The target is Microcin J25-processing protein McjB C-terminal domain-containing protein, from Bacteroidota, possibly just one domain of it.

Target sequence: MYSDHDLKNLNRSLRAYERLFFQTRLLTTLIETNLRFTSLKTTEKLLSFFSKIVPPPDYNTTVVILDKYATIFNQMNQLTFLKGRCLSQSLVMRFLLSRKGISSELKIGVSQSKGRFDAHAWLEKEGVLLNDHPSVIANYFVLPEGKLNSVLKFK

Starting minibinder: DDDDDDAELLNKDGTPPSTRRRWERMKREARRARRRRERARAGQQEEIPEEFEKNEGTYDEEIRKKLI

The two are predicted to dock like this:
């Protein structure tokens, strides 16, 4: 049914995906831990230290990379024990995309319903949600950039 | 005259062409969703609750607790 060539190519793709998934999960856990025991400012400095300046790829390559990382993070979110916190996950995704030359926008939203306060963070590219669904963010009021910077201490 | 764009299932580097089409569709849907949210807010005159804007230090910390 499948040729040996096809099976070898499939196996290489699966191993590459598994490696990326593991690296992404490990990095998310490290960032979660750093956020919890230090500060956002310290975490951003750490990520900045490991960042690169990379020219943006062409459009088709950008779309492929965006789809790859979106798939990984959505799969992590569907497995409850692998689900990261929304801010750490968004920071990791932004960092990984930036190392590929792809910019993205961090968003923070708040919601208040009958005394229950909640906050959520997610990542967008050109308005498209990268690690969340429209139905989730519809419940939140998106903070303006000035307030977002105050929350993240980037004035 | 046949349209070959739909016949291409994979790019030369092994990526499927449907990824680009999905992305373009998601961009259109995101623009529509944004417009719907803006119309809903205008129709209800909903404001950001003042309690989130009055005490930045207090609300900033509470927001961080939910995010971290």
């Amino acid at each position: 049914m499948y040729s040996d060539h096809d099976l070898k190519n499939l196996n290489r793709s699966l191993r590459a995906y598994e490696r990326l998934f593991f690296q992404t999960r490990l990095l998310t856990t490290l960032i979660e831990t750093n956020l919890r025991f230090t500060s956002l400012k310290t975490t951003e400095k750490l990520l900045s230290f490991f960042s690169k300046i990379v020219p943006p790829p062409d459009y088709n390559t950008t779309v492929v990379i965006l789809d790859k990382y979106a798939t990984i993070f959505n799969q992590m979110n569907q497995l409850t024990f692998l689900k990261g916190r929304c801010l750490s996950q968004s920071l990791v995704m932004r960092f990984l995309l930036s190392r590929k030359g792809i910019s993205s926008e961090l968003k923070i939203g708040v919601s208040q319903s009958k005394g229950r306060f909640d906050a959520h963070a997610w990542l967008e590219k050109e308005g498209v949600l990268l690690n969340d669904h429209p139905s989730v963010i519809a419940n939140y009021f998106v903070l303006p950039e000035g307030k977002l910077n105050s929350v993240l201490k980037f004035k | 005259d046949d349209d070959d764009d739909d016949a291409e299932l994979l790019n030369k580097d092994g990526t499927p062409p449907s990824t680009r089409r999905r992305w373009e569709r998601m961009k259109r849907e995101a623009r529509r969703a944004r417009r719907r949210r803006e119309r809903a807010r205008a129709g209800q005159q909903e404001e950001i609750p003042e309690e989130f804007e009055k005490n930045e230090g207090t609300y900033d910390e509470e927001i961080r607790k939910k995010l971290i």

All structures and changes in binding described here were computed, not measured.

## Candidate 1: Ala30, Glu51, Tyr59

Leucine went in place of the binder's Ala30, Glu51 and Tyr59, and predicted affinity was lower than for the starting design. Ala30, in the second helix, had rested against the target's Val128, while the other two only grazed the target. The new complex could not be modelled reliably, leaving the cause open. The starting sequence remained the working design.

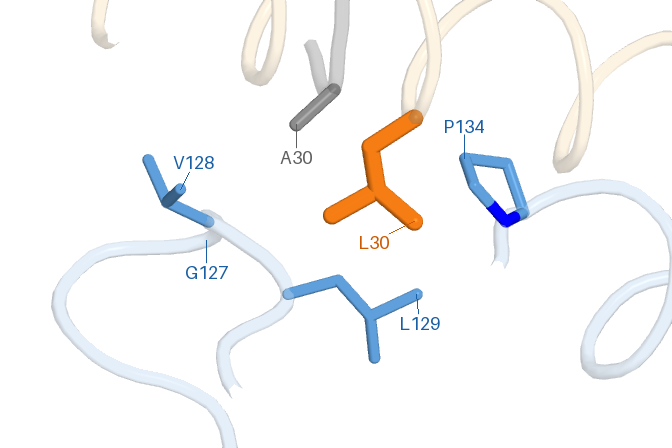
Leucine in place of Ala30 near the target's Val128, with the old side chain gray, the new one orange and target residues blue. Each close-up shows one of several predicted models, with close polar atoms joined by dashes; the text follows the consensus of the predictions, so the two can differ.

## Candidate 2: Asp6, Arg41, Asp60

With glutamate in place of Asp6, asparagine in place of Arg41 and valine in place of Asp60, predicted binding was stronger. Position 6 made no lasting contact either way. Asn41 kept a hydrogen bond to the backbone of the target's Tyr140 but gave up Phe141, which the binder's Gln45 and Pro49 now met as the binder shifted.

In the third helix, Asp60 had formed a salt bridge with the target's Lys147 and a hydrogen bond to Ser150. Val60 instead lay against Val151 and Phe154. Covering these nonpolar side chains may have repaid the lost polar bonds, though no change was tested alone. This became the working design.

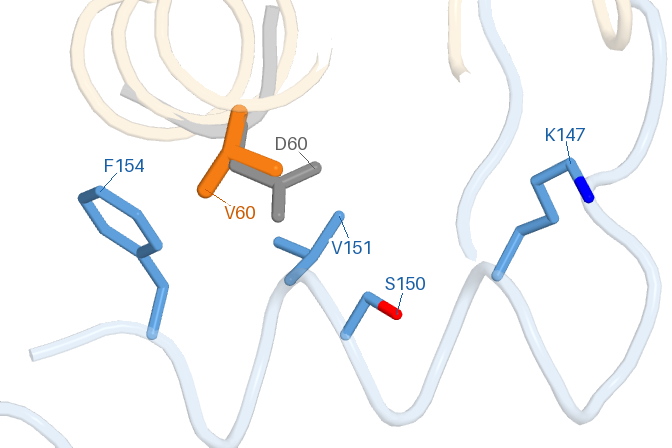
Valine in place of Asp60, with the target's Lys147, Ser150, Val151 and Phe154.

## Candidate 3: Glu8, Ala30

Histidine in place of Glu8 and tryptophan in place of Ala30 underperformed in silico. No dependable structure emerged. Glu8 had no regular partner, whereas Ala30 sat against the target's Val128. Since leucine there had also accompanied a decline, the site may have had little room for bulk.

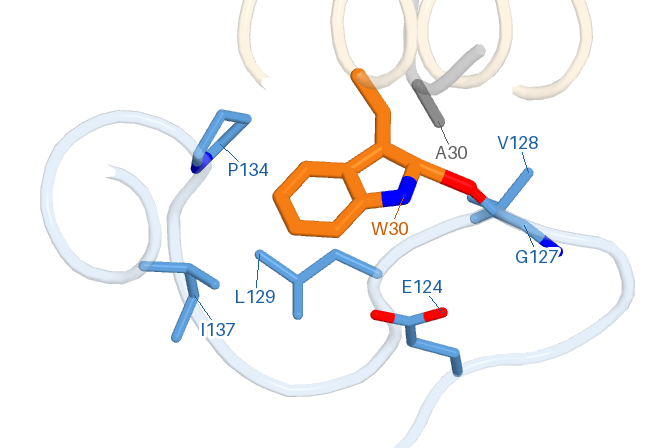
Tryptophan in place of Ala30, near the target's Gly127, Val128 and Leu129.

## Candidate 4: Tyr59, Glu61

Glutamine in place of the binder's Tyr59, with aspartate in place of Glu61, was expected to hurt. The tyrosine had lain against the target's Phe117, but glutamine only brushed Lys147. Asp61 lost a marginal touch on Phe154, and the binder's Arg37, Gln45 and Ile48 also lost contacts. Separating the aromatic pair was a plausible cost.

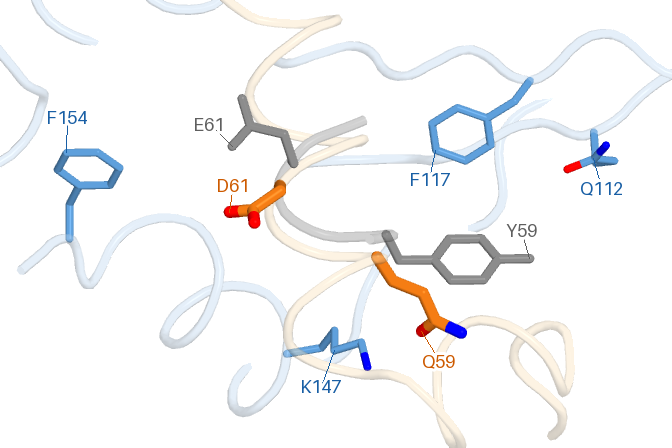
Glutamine in place of Tyr59 and aspartate in place of Glu61, with the target's Phe117, Lys147 and Phe154.

## Candidate 5: Arg37, Glu53, Val60

Leucine in place of both Arg37 and Val60, with proline in place of Glu53, gave weaker predicted binding. The binder's placement was uncertain. Previously, Arg37 had touched the target's Ile137 and Ala138, Glu53 had paired with Lys147, and Val60 had covered Val151 and Phe154. Proline carries no charge and tends to disrupt helices, making it one suspect.

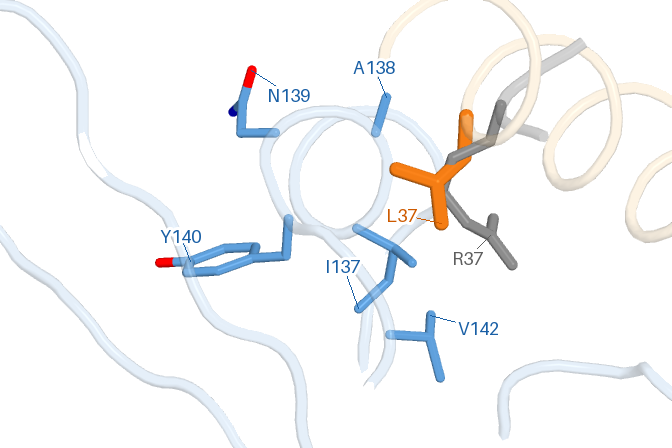
Leucine in place of Arg37, near the target's Ile137 and Ala138.

## Candidate 6: Glu8, Ile48, Leu67

Predicted affinity was far lower with tyrosine in place of Glu8 and glycine in place of Ile48 and Leu67. Ile48 had bridged the target's Val110 and Phe141, and Leu67 had nestled among Leu87, Ile108, Ala119, His120 and Ala121. The resulting model was unreliable, but glycine has no side chain to fill either site and also loosens helices.

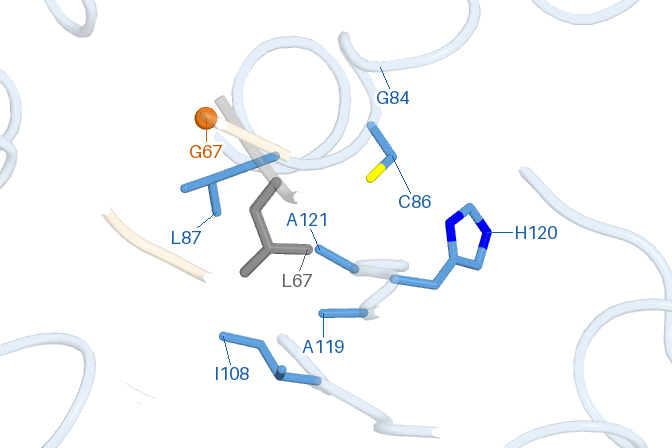
Glycine in place of Leu67, with the target's Leu87, Ile108, Ala119, His120 and Ala121.

## Candidate 7: Gln44, Glu62

Methionine in place of Gln44 and lysine in place of Glu62 outperformed the working design in silico. Gln44 had lacked a consistent partner, whereas Met44 reached the target's Ser111, Gln112 and Phe141. Its flexible, nonpolar chain probably suited that surface. Position 62 stayed against Phe117 despite reversing its charge. The binder's Trp23 and Glu51 also gained hydrogen bonds to the target's Glu126 and Gln112, respectively. Both changes were carried forward.

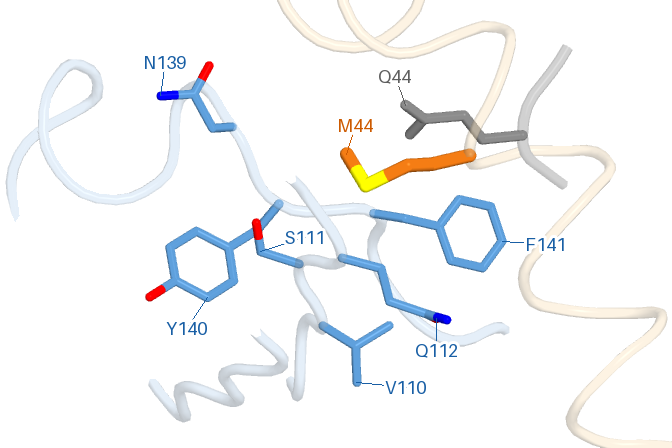
Methionine in place of Gln44, with the target's Ser111, Gln112 and Phe141.

## Candidate 8: Glu56, Lys62

Glutamine in place of Glu56 and valine in place of Lys62 left predicted binding much weaker. Gln56 lost the glutamate's hydrogen bond to the target's Ser150, and the bonds just gained by the binder's Trp23 and Glu51 disappeared. Val62 still touched Phe117, although valine's poorer fit to helices may have added to the cost.

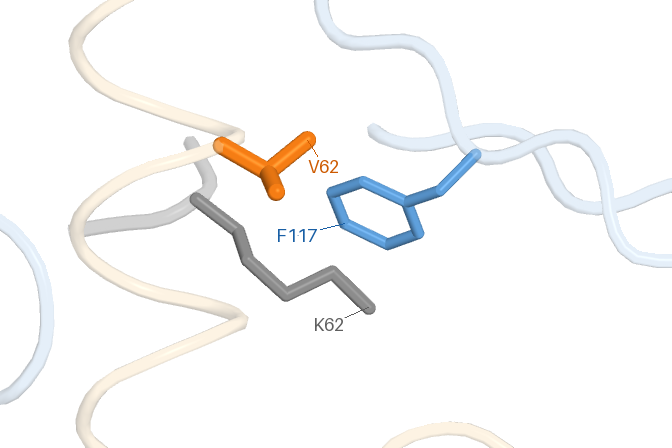
Valine in place of Lys62, beside the target's Phe117.

## Candidate 9: Arg20, Gln45, Phe52

This candidate had lysine in place of Arg20, isoleucine in place of Gln45 and alanine in place of Phe52, and its predicted affinity was lower. Positions 20 and 45 still met the target's Tyr59 and Phe141, respectively. Phe52 had covered Lys147 and Ser150, which the short alanine could no longer do. That gap, or the contacts lost by the binder's Trp23 and Asn41, may have been responsible.

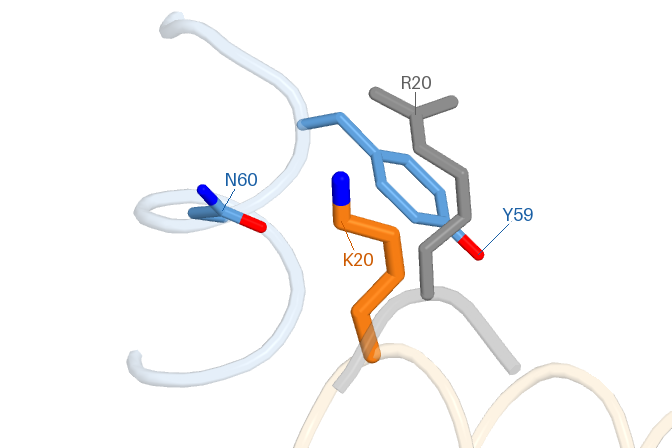
Lysine in place of Arg20, with the target's Tyr59 and Asn60.

## Candidate 10: Gly57, Ile63, Leu67

Asparagine in place of Gly57, valine in place of Ile63 and tyrosine in place of Leu67 were together expected to hurt greatly. No trustworthy arrangement was found. Gly57 had been peripheral, but Ile63 had sat among the target's Val110, Phe117 and Val151. Valine may have underfilled that space, while tyrosine may have crowded the pocket beside Leu87 and Ile108.

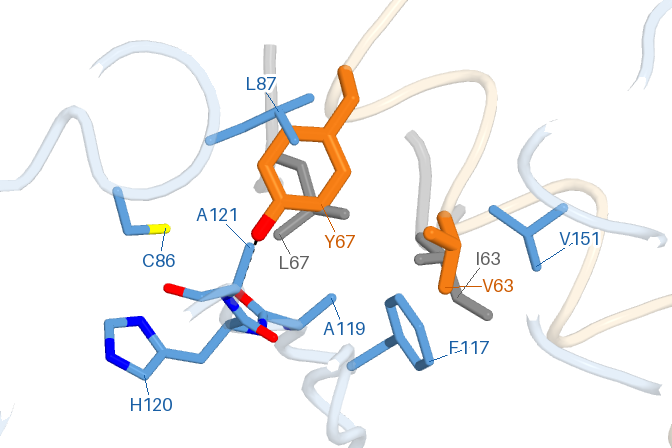
Tyrosine in place of Leu67 and valine in place of Ile63, with the target's Leu87, Phe117, Ala119 and Val151.

## Candidate 11: Ala30, Ala33, Glu53

With glutamate in place of Ala30, glycine in place of Ala33 and asparagine in place of Glu53, the binder underperformed by a wide margin in silico. Glu30 touched more of the target, spanning Gly127, Val128 and Leu129, but brought a charge against nonpolar residues. Gly33 lost Pro134, and Asn53 reduced the salt bridge with Lys147 to a hydrogen bond. Any of these could have outweighed the added contact.

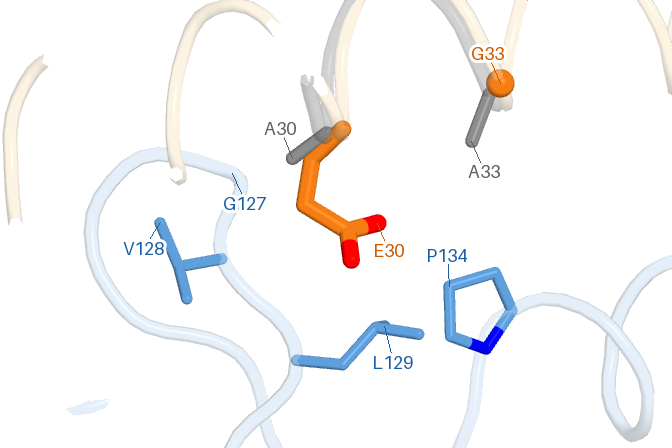
Glutamate in place of Ala30 and glycine in place of Ala33, with the target's Gly127, Val128, Leu129 and Pro134.

## Candidate 12: Arg20, Ile48, Tyr59

Predicted binding was weaker with serine in place of Arg20, proline in place of Ile48 and phenylalanine in place of the binder's Tyr59. Ser20 traded contact with the target's Tyr59 for a hydrogen bond to Asn60, and Phe59 stayed against Phe117. Pro48 lost both Val110 and Phe141. As with glycine earlier, leaving this nonpolar patch uncovered was a likely penalty.

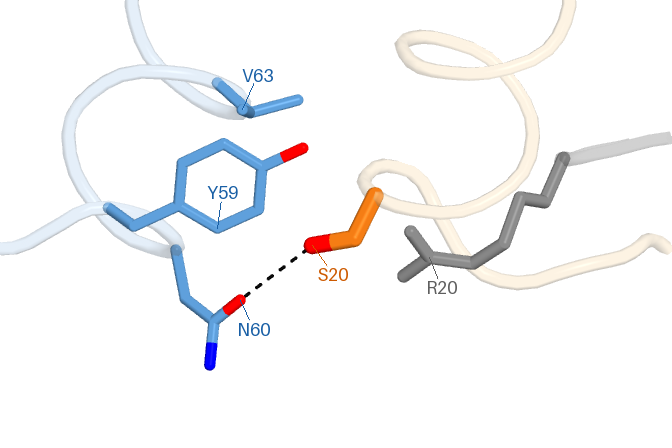
Serine in place of Arg20 near the target's Tyr59, Asn60 and Val63, with the old binder laid onto the new pose.

## Candidate 13: Asn11, Leu67

Aspartate in place of Asn11 and histidine in place of Leu67 gave much lower predicted affinity. The model could not settle where the binder lay. Asn11 had been in a loop without stable target contact, so suspicion fell on His67, a polar ring directed at the target's aliphatic Leu87 and Ile108.

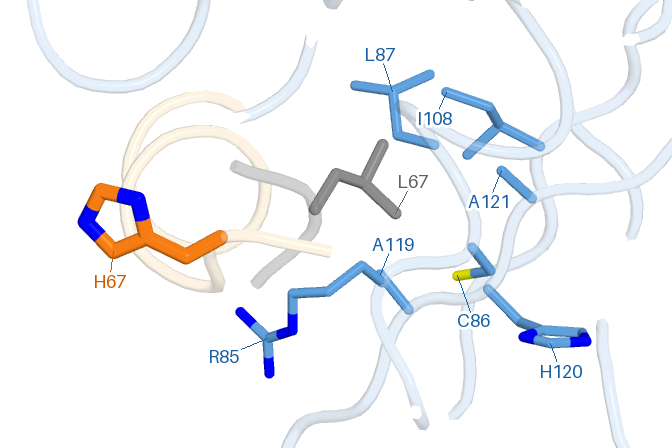
Histidine in place of Leu67, with the target's Leu87, Ile108 and His120.

## Candidate 14: Lys27, Asn41, Ile63

Arginine in place of Lys27, methionine in place of Asn41 and phenylalanine in place of Ile63 made predicted binding far weaker. Again the structure was too uncertain to read. Arginine could in principle preserve Lys27's salt bridge with the target's Glu126, but methionine could not replace Asn41's side-chain hydrogen bonding near Ala138. Both smaller and larger residues at position 63 had now accompanied large declines, suggesting a close fit for isoleucine.

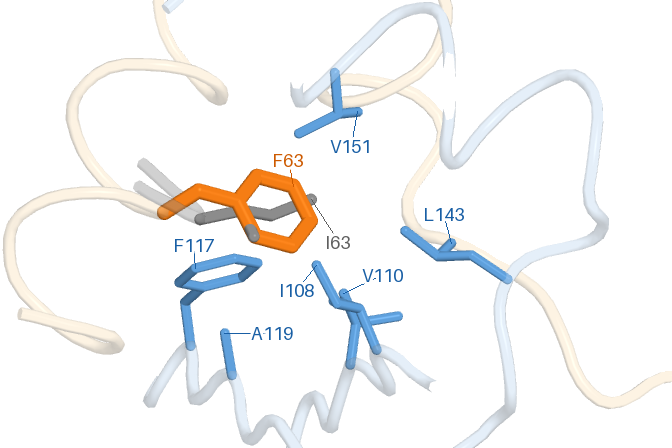
Phenylalanine in place of Ile63, among the target's Val110, Phe117 and Val151.

## Candidate 15: Met26, Gln45, Leu67

Glutamine in place of Met26, alanine in place of Gln45 and isoleucine in place of Leu67 raised predicted affinity. Positions 26 and 45 kept their partners, the target's Val128 and Phe141. Ile67 retained all of leucine's contacts, added Cys86 and formed a backbone-to-backbone hydrogen bond with Leu87. The pocket seemed to suit an aliphatic side chain of this size, perhaps better with isoleucine's branching, though the credit could not be separated. All three changes entered the working design.

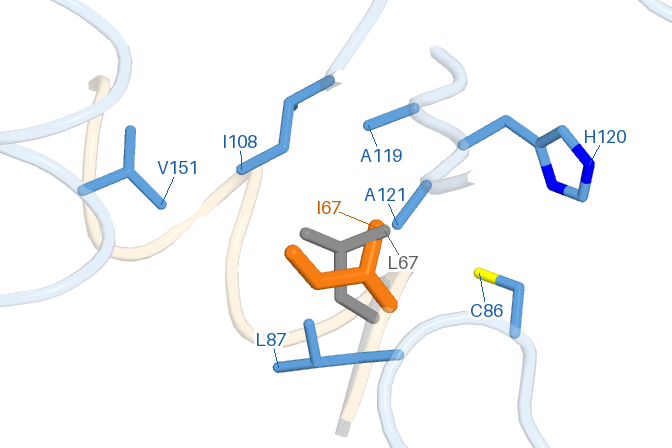
Isoleucine in place of Leu67, with the target's Cys86, Leu87, Ile108 and Ala119.

## Candidate 16: Met44, Arg64, Lys66

Phenylalanine in place of Met44, with glutamine in place of both Arg64 and Lys66, underperformed in silico. Phe44 kept most of methionine's partners but lost the target's Tyr140. Arg64 had hydrogen-bonded to the backbone of Val151 and Phe154, and the shorter glutamine reached only Val151. Gln66 bonded to the backbone of Phe117 but lost Arg85 and Asp118. Reduced reach and positive charge may both have mattered.

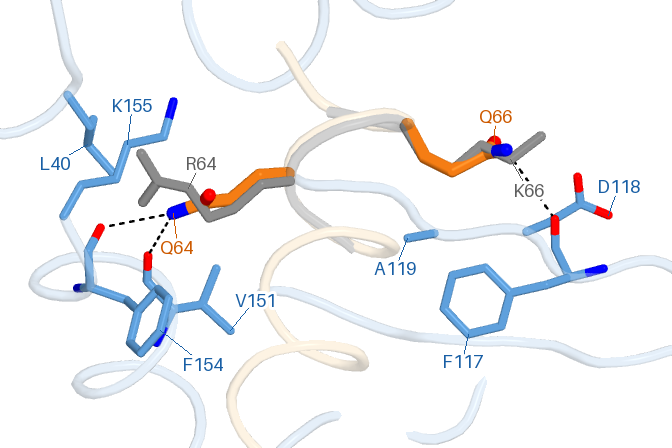
Glutamine in place of Lys66 and Arg64, with the target's Phe117, Asp118, Val151 and Phe154.

## Candidate 17: Arg37, Glu51, Arg64

Lysine in place of Arg37, aspartate in place of Glu51 and tyrosine in place of Arg64 were expected to hurt substantially. Lys37 bonded to the backbone of the target's Ala138 and Tyr140, while the binder's Asn41 lost those same bonds, perhaps through competition. Asp51, apparently too short, lost Gln112. Tyr64 found the backbone of Leu40 but surrendered arginine's bonds to Val151 and Phe154.

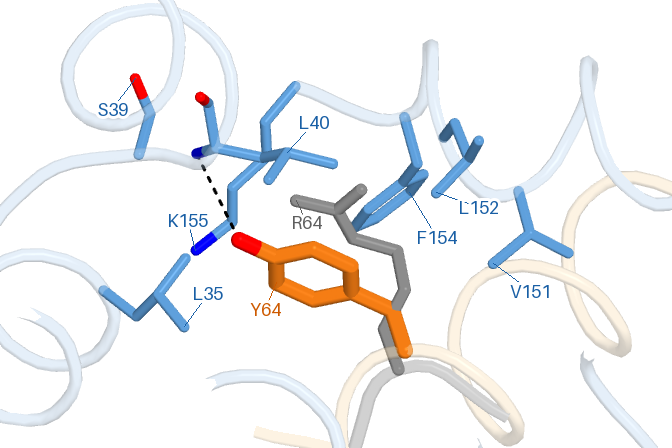
Tyrosine in place of Arg64, with the target's Leu40, Val151, Phe154 and Lys155.

## Candidate 18: Ala33, Glu51

With arginine in place of Ala33 and glutamine in place of Glu51, predicted affinity was far lower. Arg33 made fuller contact with the target's Pro134, but Gln51 no longer hydrogen-bonded to Gln112, and the binder's Asn41 lost its hold on Ala138 and Asn139. These modest differences did not clearly explain so large a drop.

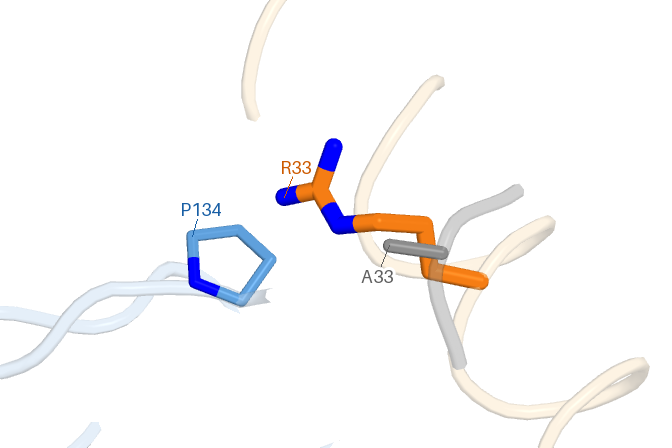
Arginine in place of Ala33, beside the target's Pro134.

## The design and its target

The best design was candidate 15, which also carried the changes from candidates 2 and 7. Its interface was modelled with confidence, and its predicted binding was far stronger than at the start.

Final sequence: DDDDDEAELLNKDGTPPSTRRRWERQKREARRARRRRERANAGMAEEIPEEFEKNEGTYVEKIRKKII

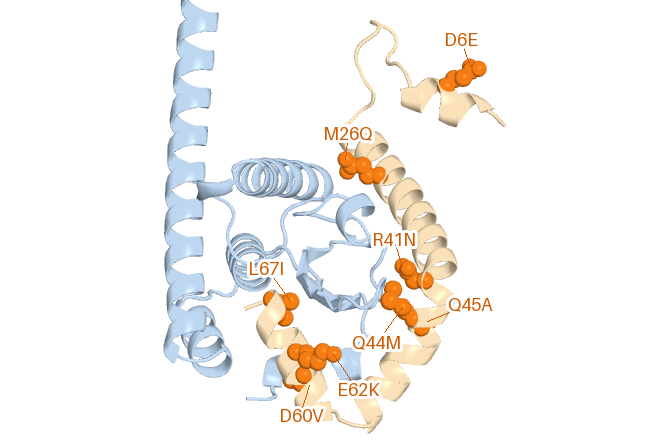
The final complex, with the target pale blue, the binder pale orange and side chains that differ from the start as orange spheres.

Because changes always came in groups, preferences at single positions remained inferences. In the binder's third helix, the predictions favored well-fitted nonpolar side chains: Ile67 beside the target's Leu87 and Ile108, Ile63 against Val110 and Val151, Val60 against Val151 and Phe154, and Tyr59 against Phe117. In the second helix, they favored flexible Met44 and aliphatic Ile48 around the target's Phe141, bulky Phe52 over Lys147, and small Ala30 against Val128. The binder's Trp23, never varied, lay against the target's Tyr59, Val63 and Leu66.

Around these, the predictions favored polar groups with suitable reach and charge: the binder's Glu51, Glu53 and Glu56 for the target's Gln112, Lys147 and Ser150, respectively, and its Asn41 and Arg64 for exposed target backbone. They disfavored glycine or proline at helical contacts, rings at positions 63 and 67, larger residues at position 30, and new contacts bought at the expense of established hydrogen bonds.